An arginine set among acidic side chains on a helix distinguishes this site on the target, a chemotaxis phosphatase CheX-like domain-containing protein from Helicobacter. The binder is an antibody Fv. All structures and binding effects described here are computed predictions, not laboratory measurements.

The target sequence is: MEVIKESFFEVIKDSISVKPEESIIPLKKGYLTSIEMIGRETNVLLVFNKPFLKTMCLNFLGDENPSDDALEDMARELANLTVGHAKVIAQERKINFNISTPEFLGIRVIKDYDQGIHFRLKGSGHCSIFLRSSK

The starting design is: VH: EVQLVESGGGLVQPGGSLRLSCAASGFEFSTSYMNWVRQAPGKGLEWVGQIENKYFLYTTHYAESVKGRFTISRDDSKNSLYLQMNSLKTEDTAVYYCARQFNKPSGFDYWGQGTTVTVSS VL: DIVMTQTPLSLSVTPGQPASISCKSSQSLVDSDGRNELNWVLQKPGQSPQRLIYEASKRASGVPDRFSGSGSGTDFTLKISRVEAEDVGVYYCMQSYDGYTFGQGTKLEIK

Here is the predicted structure of the unmutated complex.
């Protein structure tokens, strides 16, 4: 979890020039993307609300009015960047794992998870990152 | 407004060198994959190479026709992409475009206006 | 290398009529999560290329709904339901599955 949190802060800070605020309130419903840490038998589940993805589309792409496809694409890419960069950070600490390609699962409610970290942007953007065993 | 502006094109003799630049604005450059694509006069499009973002350590990839002669680099602090072309051949004569890529599956979602390179004796 | 083959290479269409362009790849473009890594690009006369379609069927922002992409695996089609004068140019398919390879292009003209 710690390298994933570190990676997420770096990715978001670079795109919006402000760190997201950590929150104790989980976002359990939203745009759900899954990516597997293959060497760790763990699924990383990222949940975003629409305002979060709109903010990212504006900052990453200059897209002021993203389509539904663009929001889905952003959810997948944020998962890829977050966990892919976490892999790089982990390798520097002699921890190795591979990652799957990200899968967008739709607008869903998270039911089961082992751990979660939660974030807010200025405004109404929310994100949660959950870990779930893939066994 | 998203903009990509290429510069540095010109006339060069075979065996010469030339450096192209692409200035980016209106988006977060550091998270983008960036590509060079060229088009010879009267011909179709040809991918030249790609540089990944900082989260994947700026890894570069090249078309076989340019490998060993061309080098792609970027400076995220200047929102700039570069193409260093060495050992130029007449076959390298083309309009060179820089193109933004959001992620690996999305293709090239924004293209610059191009800069012309002519390799001729 | 993946080879991309377009047909026809040239197409002349009466305004208001449909147009169809075929693109075939030398191998499957389906990735591990079922997405087709096939793109359509338009280059209008005197202009830079612009993305029309990605993932075989997703329209890029600002592309009119008269453009549609279809197909899977190795066989892909771009359709224009009613050709307009502004649609003239050269249409390229491009694979993004393993490197990047363009088709030869299809020149669309108005009759």
């Amino acid at each position: 979890m710690e390298v994933i949190k570190e990676s997420f802060f770096e990715v978001i800070k670079d795109s919006i020039s402000v760190k997201p605020e950590e929150s104790i309130i989980p976002l359990k419903k939203g745009y759900l993307t899954s990516i597997e840490m293959i060497g760790r038998e763990t699924n990383v589940l990222l949940v975003f609300n629409k305002p979060f993805l709109k903010t990212m589309c504006l900052n990453f792409l200059g897209d002021e009015n993203p389509s539904d496809d663009a929001l889905e694409d952003m959810a997948r890419e944020l998962a890829n960047l977050t966990v892919g960069h976490a892999k790089v950070i982990a390798q520097e600490r002699k921890i190795n794992f591979n990652i799957s390609t990200p899968e967008f699962l739709g607008i869903r409610v998270i039911k089961d998870y082992d751990q979660g970290i939660h974030f807010r942007l200025k405004g109404s953007g929310h994100c949660s990152i959950f870990l779930r065993s893939s066994k | 407004e998203v903009q990509l502006v290429e510069s540095g094109g010109g006339l060069v003799q075979p065996g010469g060198s030339l450096r192209l630049s692409c200035a980016a604005s209106g988006f977060e450059f550091s998270t983008s994959y960036m590509n060079w694509v060229r088009q010879a006069p009267g011909k179709g499009l040809e991918w030249v190479g790609q540089i990944e973002n900082k989260y994947f350590l700026y890894t570069t990839h090249y078309a076989e026709s340019v490998k060993g002669r061309f080098t792609i680099s970027r400076d995220d602090s200047k929102n700039s992409l570069y193409l260093q072309m060495n050992s130029l051949k007449t076959e390298d004569t083309a309009v060179y475009y820089c193109a933004r890529q959001f992620n690996k599956p999305s293709g090239f979602d924004y293209w610059g206006q191009g800069t012309t390179v002519t390799v001729s004796s | 290398d993946i080879v991309m083959t377009q047909t026809p290479l040239s197409l002349s269409v009466t305004p208001g009529q449909p147009a169809s362009i075929s693109c075939k790849s030398s191998q499957s473009l389906v990735d591990s999560d079922g997405r087709n890594e096939l793109n359509w690009v338009l280059q209008k006369p005197g202009q830079s290329p612009q993305r029309l379609i990605y993932e075989a069927s997703k329209r890029a922002s600002g592309v009119p709904d008269r453009f549609s992409g279809s197909g899977s695996g190795t066989d892909f089609t771009l359709k224009i339901s009613r050709v307009e004068a502004e649609d003239v140019g050269v249409y390229y398919c491009m694979q993004s599955y393993d490197g990047y390879t363009f088709g030869q292009g299809t020149k669309l003209e108005i009759k």

Numbering is sequential along each chain. Binder residues are marked VH or VL, and unmarked residues belong to the target.

The first mutant carries VH Y55H in CDR-H2, where the tyrosine lies against Val11, Asp14, Leu81 and His85 and hydrogen-bonds to Asp14. What it produces is much weaker predicted binding than the starting design. No reliable complex emerges, perhaps because histidine is too small and polar for this partly hydrophobic surface.

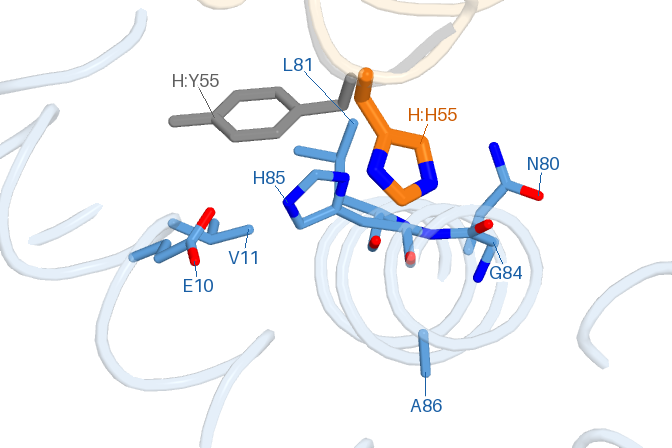
VH Y55H is overlaid on the earlier pose, with the old side chain gray, the new one orange and target residues, including Val11, Leu81 and His85, blue. In every panel, a dashed line is a polar contact in that particular model; some don't hold up in repeat predictions, and the text doesn't count them.

VL R35Y replaces a CDR-L1 arginine that rests against the like-charged Arg76. The binding outlook is likely neutral, and the starting design remains the current lead. Tyrosine keeps the Arg76 contact and hydrogen-bonds to the Phe104 backbone, but VL Asp33 now approaches Glu103, a repulsion that may offset the gain.

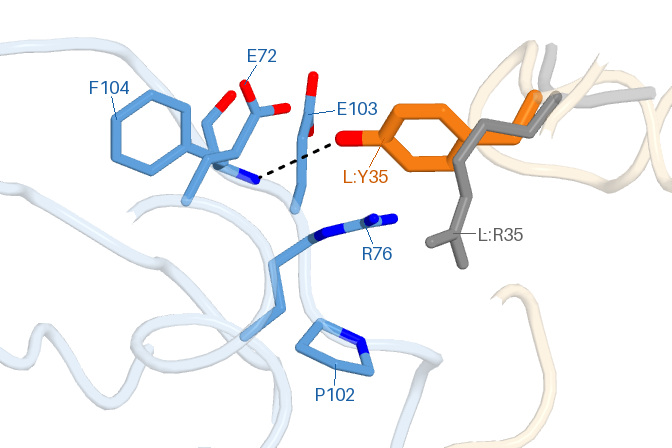
VL R35Y is shown with Arg76, Glu103 and Phe104.

VH N103H alters a CDR-H3 asparagine that touches Glu77. In this mutant, the modelled hold on the target is essentially unchanged, and the substitution is set aside. Histidine also reaches Asp73 and new hydrogen bonds appear elsewhere, while VH Tyr55 loses its packing against Asp14, so the changes may cancel.

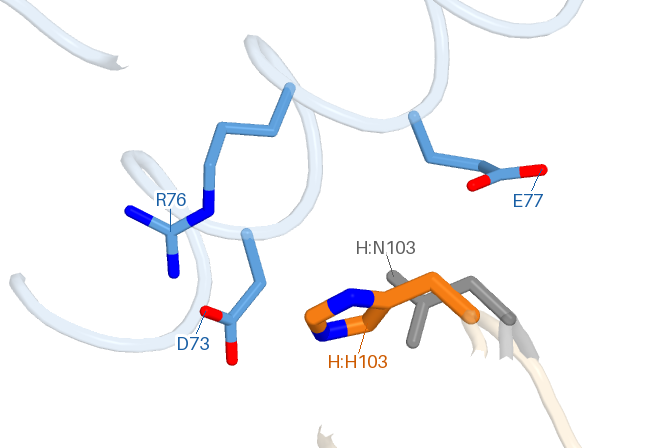
VH N103H is shown with Asp73, Arg76 and Glu77.

VH Y55Q puts glutamine in place of the tyrosine spanning Val11, Asp14, Leu81 and His85. The predicted result is far weaker binding, without a dependable pose. As with histidine, hydrogen-bonding ability seems insufficient to replace the large phenolic ring.

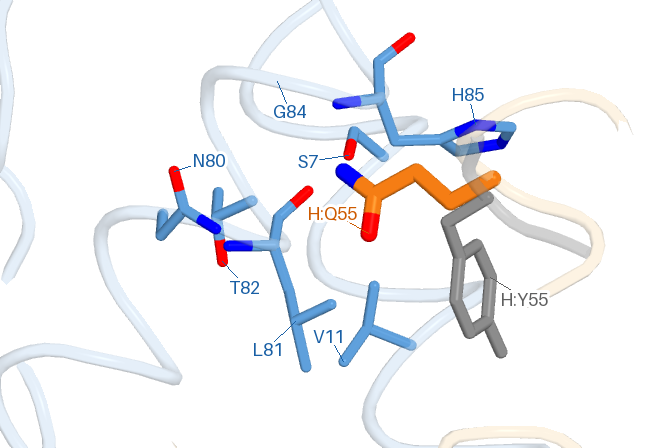
VH Y55Q is overlaid on the earlier pose near Val11, Leu81 and His85.

The next mutant combines VL D33N, at an aspartate that grazes Thr101 and Pro102, with VL R35Y beside Arg76. Its predicted binding outlook is strongly positive, and it becomes the current lead. VL Asn33 hydrogen-bonds to Thr101 and the backbones of Thr101 and Pro102, and rests against Glu103, while VL Tyr35 again bonds to Phe104. Further bonds join VH Glu28 to Phe60 and VH Tyr33 to Glu77. Since VL R35Y alone is neutral, VL D33N makes the difference in this pairing, probably by exchanging a repelled charge for a hydrogen-bond donor.

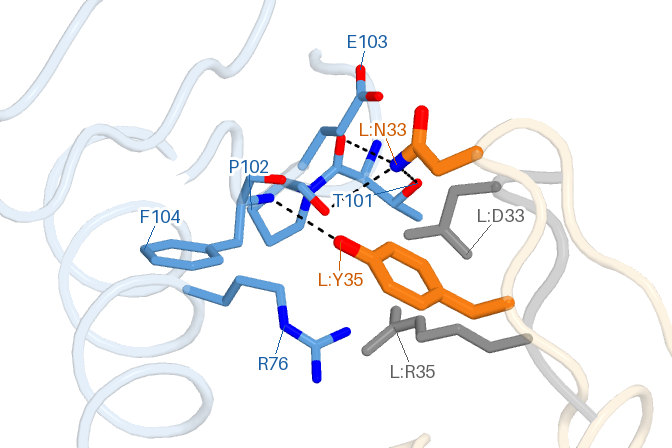
VL D33N and R35Y are shown with Arg76 and Thr101 through Phe104.

VH E28K reverses a CDR-H1 charge at a residue that touches Ser15 and Phe60 and forms backbone hydrogen bonds with Asn59 and Phe60. The computed hold is about the same, so glutamate stays. Lysine trades the Asn59 bond for one to the Asp14 backbone and keeps the other contacts, suggesting that charge matters little here.

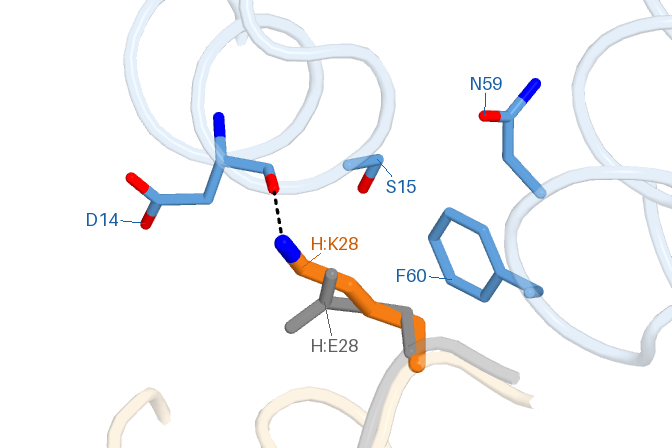
VH E28K is shown with Asp14, Ser15, Asn59 and Phe60.

VL E55W replaces a CDR-L2 glutamate that sits near Asp73 and, in the current lead, forms a salt bridge with Arg76. What follows is much weaker predicted binding. Tryptophan touches Arg76 but cannot pair with its charge, and VL Asn33 loses a bond to Thr101. The salt bridge apparently outweighs any repulsion from Asp73, although added bulk may also contribute.

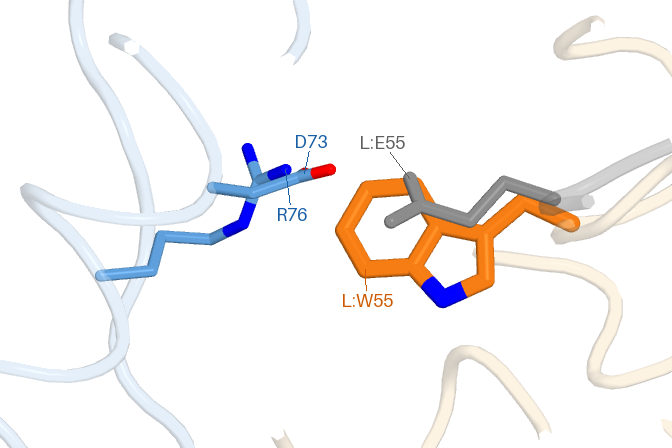
VL E55W is shown with Asp73 and Arg76.

VH F102V shrinks a CDR-H3 residue lying against Leu61, Asp73, Met74 and Glu77, while the accompanying VL Y54N replaces a framework tyrosine that touches and hydrogen-bonds to Asp73. The computed outlook for binding is strongly negative, and the Fv cannot be placed reliably. Lost aromatic packing is a plausible cause, but the two effects cannot be separated.

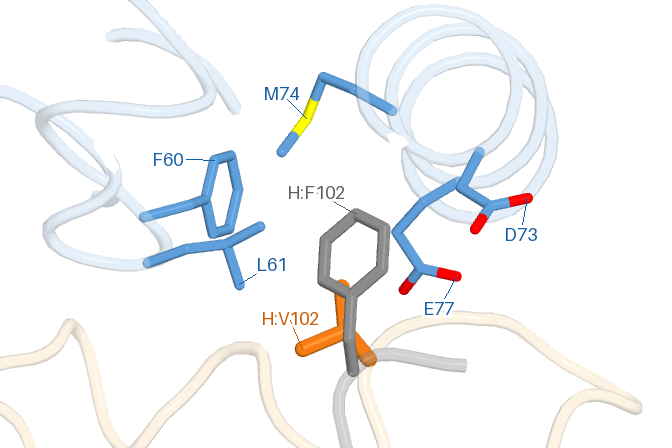
VH F102V is shown with Leu61, Asp73, Met74 and Glu77.

VH T31I changes a CDR-H1 threonine in contact with Phe60. This mutant's predicted hold is stronger, making it the current lead. Isoleucine meets the same residue, and VH Glu28 loses its backbone bond to Asn59. A larger, nonpolar side chain probably suits the phenyl ring better.

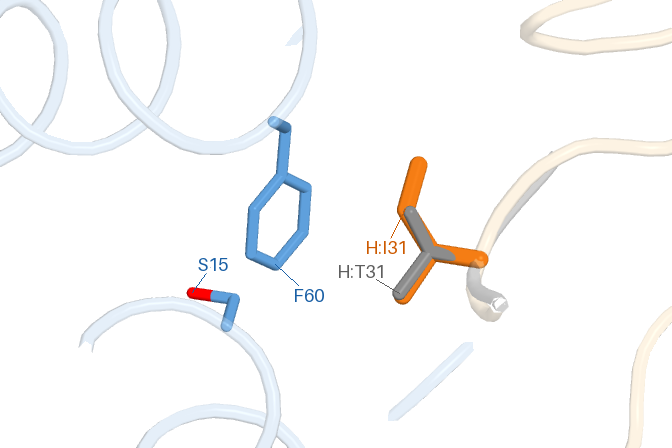
VH T31I is shown with Ser15 and Phe60.

VL K58N removes a CDR-L2 lysine that touches Asp69 and forms a salt bridge with Asp73, close to Arg76. The substitution produces far weaker modelled binding and no trustworthy pose. This acidic stretch of helix seems to need the lysine's charge and reach.

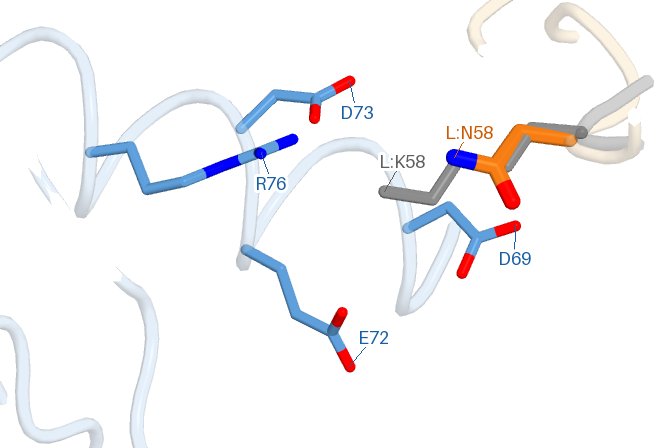
VL K58N is shown with Asp69, Glu72, Asp73 and Arg76.

VH F56I replaces a CDR-H2 ring resting on Asn80 and Gly84, and is paired with VL Y35F, at the tyrosine contacting Arg76 and Phe104. The predicted binding outlook is markedly negative. Isoleucine finds no stable contact, phenylalanine keeps Arg76 but lacks the hydroxyl to bond with Phe104, and VH Tyr33 and VH Tyr55 lose hydrogen bonds. Either substitution, or both, could be responsible.

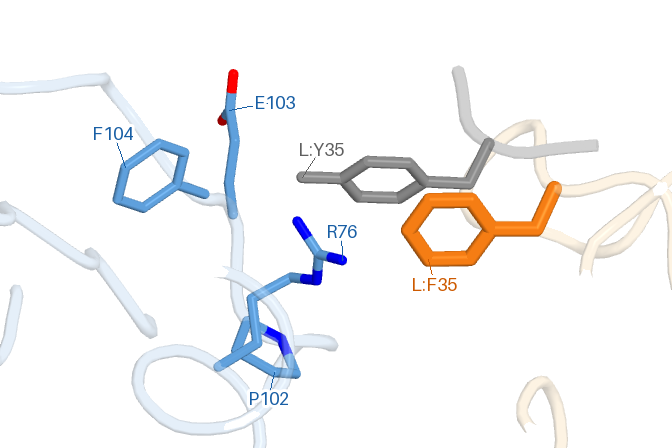
VL Y35F is shown with Arg76 and Phe104.

VL Y35W enlarges the same side chain beside Arg76 and Phe104. Here the expected hold on the target is much weaker. Tryptophan only brushes Arg76 and makes no bond to Phe104, suggesting that the indole fits poorly.

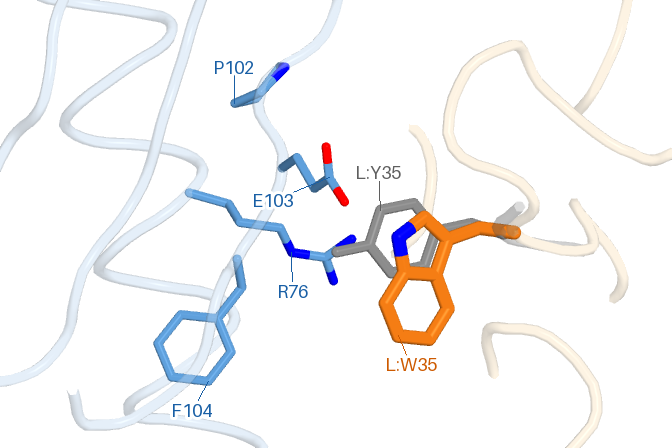
VL Y35W is shown with Arg76, Glu103 and Phe104.

VH Y55L and VL Y54N together replace the tyrosines that hydrogen-bond to Asp14 and Asp73, respectively. What they produce is far weaker predicted binding, with no credible pose. This agrees with the other VH Tyr55 mutants, although the share due to each substitution is unknown.

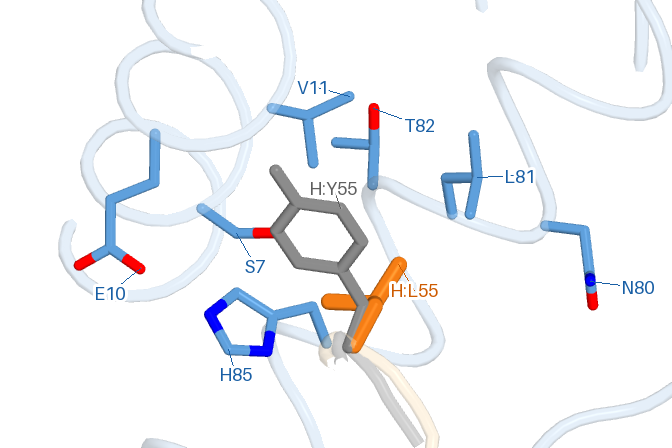
VH Y55L is overlaid on the earlier pose near Val11, Leu81 and His85.

VH K54N, at a CDR-H2 lysine salt-bridged to Asp14, is combined with VL N33H, at the asparagine bonded to Thr101 and Pro102. The modelled binding outlook is strongly negative. No reliable complex is available to distinguish a lost charge pair from a poorly fitting histidine.

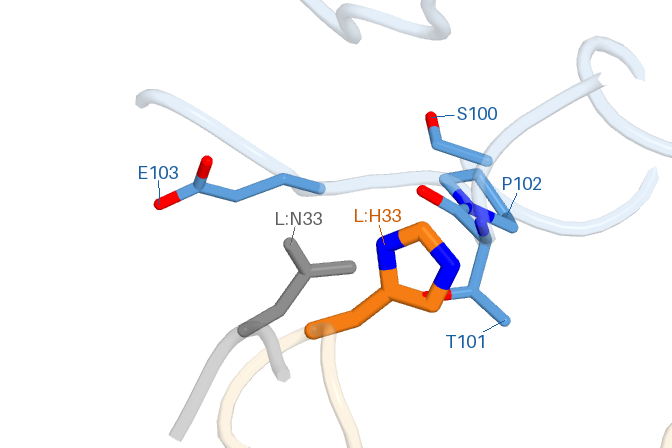
VL N33H is overlaid on the earlier pose near Thr101, Pro102 and Glu103.

VL E37Y changes a CDR-L1 glutamate that has no consistent target contact. The predicted hold is stronger, and this mutant becomes the current lead. Tyrosine only grazes Thr101, while the bonds from VH Tyr33 to Asn80 and VL Asn33 to Pro102 disappear. The contacts do not explain the gain.

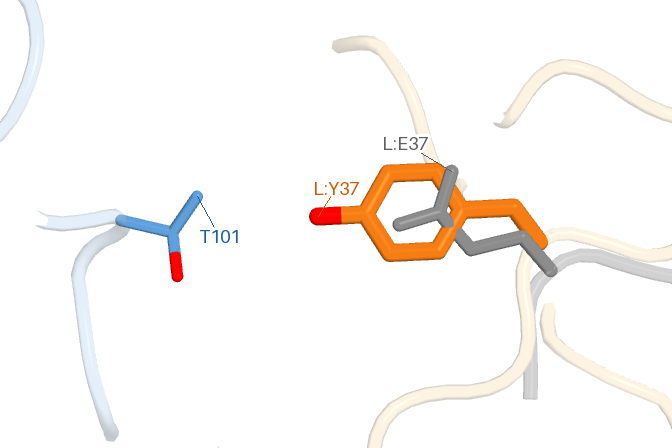
VL E37Y is shown with Thr101.

VL Y35D replaces the tyrosine that now lies against Arg76 and Glu103 and bonds to Phe104. It produces weaker computed binding. Aspartate forms a salt bridge with Arg76, which apparently does not repay the lost ring contacts and backbone bond.

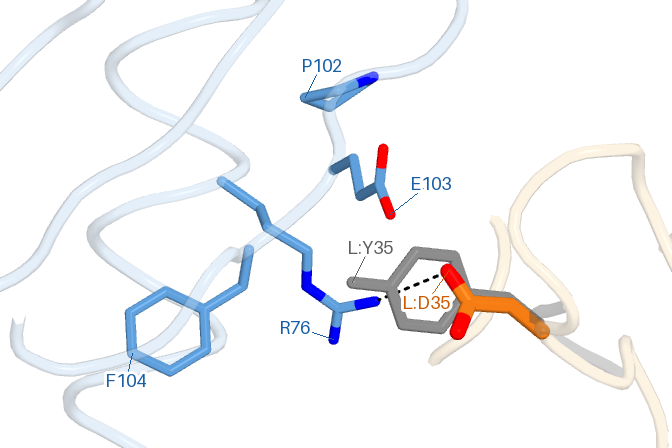
VL Y35D is shown with Arg76, Glu103 and Phe104.

VL Y54E substitutes the framework tyrosine that touches and hydrogen-bonds to Asp73. The binding outlook is likely negative. Glutamate loses both interactions and places its charge near Asp73, where it is probably repelled.

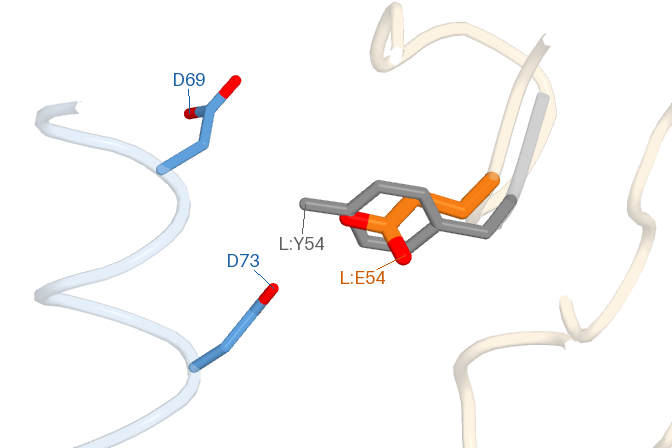
VL Y54E is shown with Asp69 and Asp73.

The best design of the series carries VH T31I with VL D33N, R35Y and E37Y, and is predicted to bind far better than the starting design, through a confidently modelled interface.

Its sequence is: VH: EVQLVESGGGLVQPGGSLRLSCAASGFEFSISYMNWVRQAPGKGLEWVGQIENKYFLYTTHYAESVKGRFTISRDDSKNSLYLQMNSLKTEDTAVYYCARQFNKPSGFDYWGQGTTVTVSS VL: DIVMTQTPLSLSVTPGQPASISCKSSQSLVDSNGYNYLNWVLQKPGQSPQRLIYEASKRASGVPDRFSGSGSGTDFTLKISRVEAEDVGVYYCMQSYDGYTFGQGTKLEIK

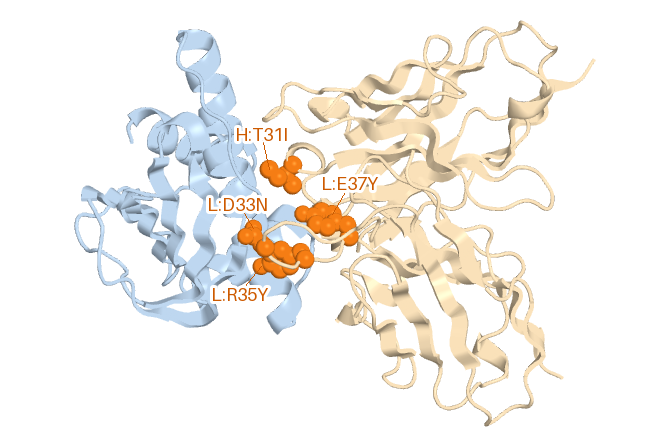
The whole final complex is shown with the target pale blue, the binder pale orange and the side chains that differ from the start as orange spheres.

The predictions favor aromatic side chains against this target's helices, most clearly VH Tyr55 at Val11 and His85, and VL Tyr54 at Asp73. VH Phe56 and VH Phe102 also carry the modelled interface, although neither is varied alone, and nonpolar VH Ile31 suits Phe60. The charged helix appears to prefer complementary partners, with VL Lys58 facing Asp73 and VL Glu55 facing Arg76. From Thr101 to Phe104, the favored combination is uncharged: VL Asn33 and VL Tyr35 bond to the target's backbone, and VL Tyr37 helps for reasons that remain unclear. The predictions argue against smaller polar residues at VH 55, acidic residues at VL 33, 35 or 54, tryptophan at VL 35 or 55, and giving up either CDR-L2 salt bridge.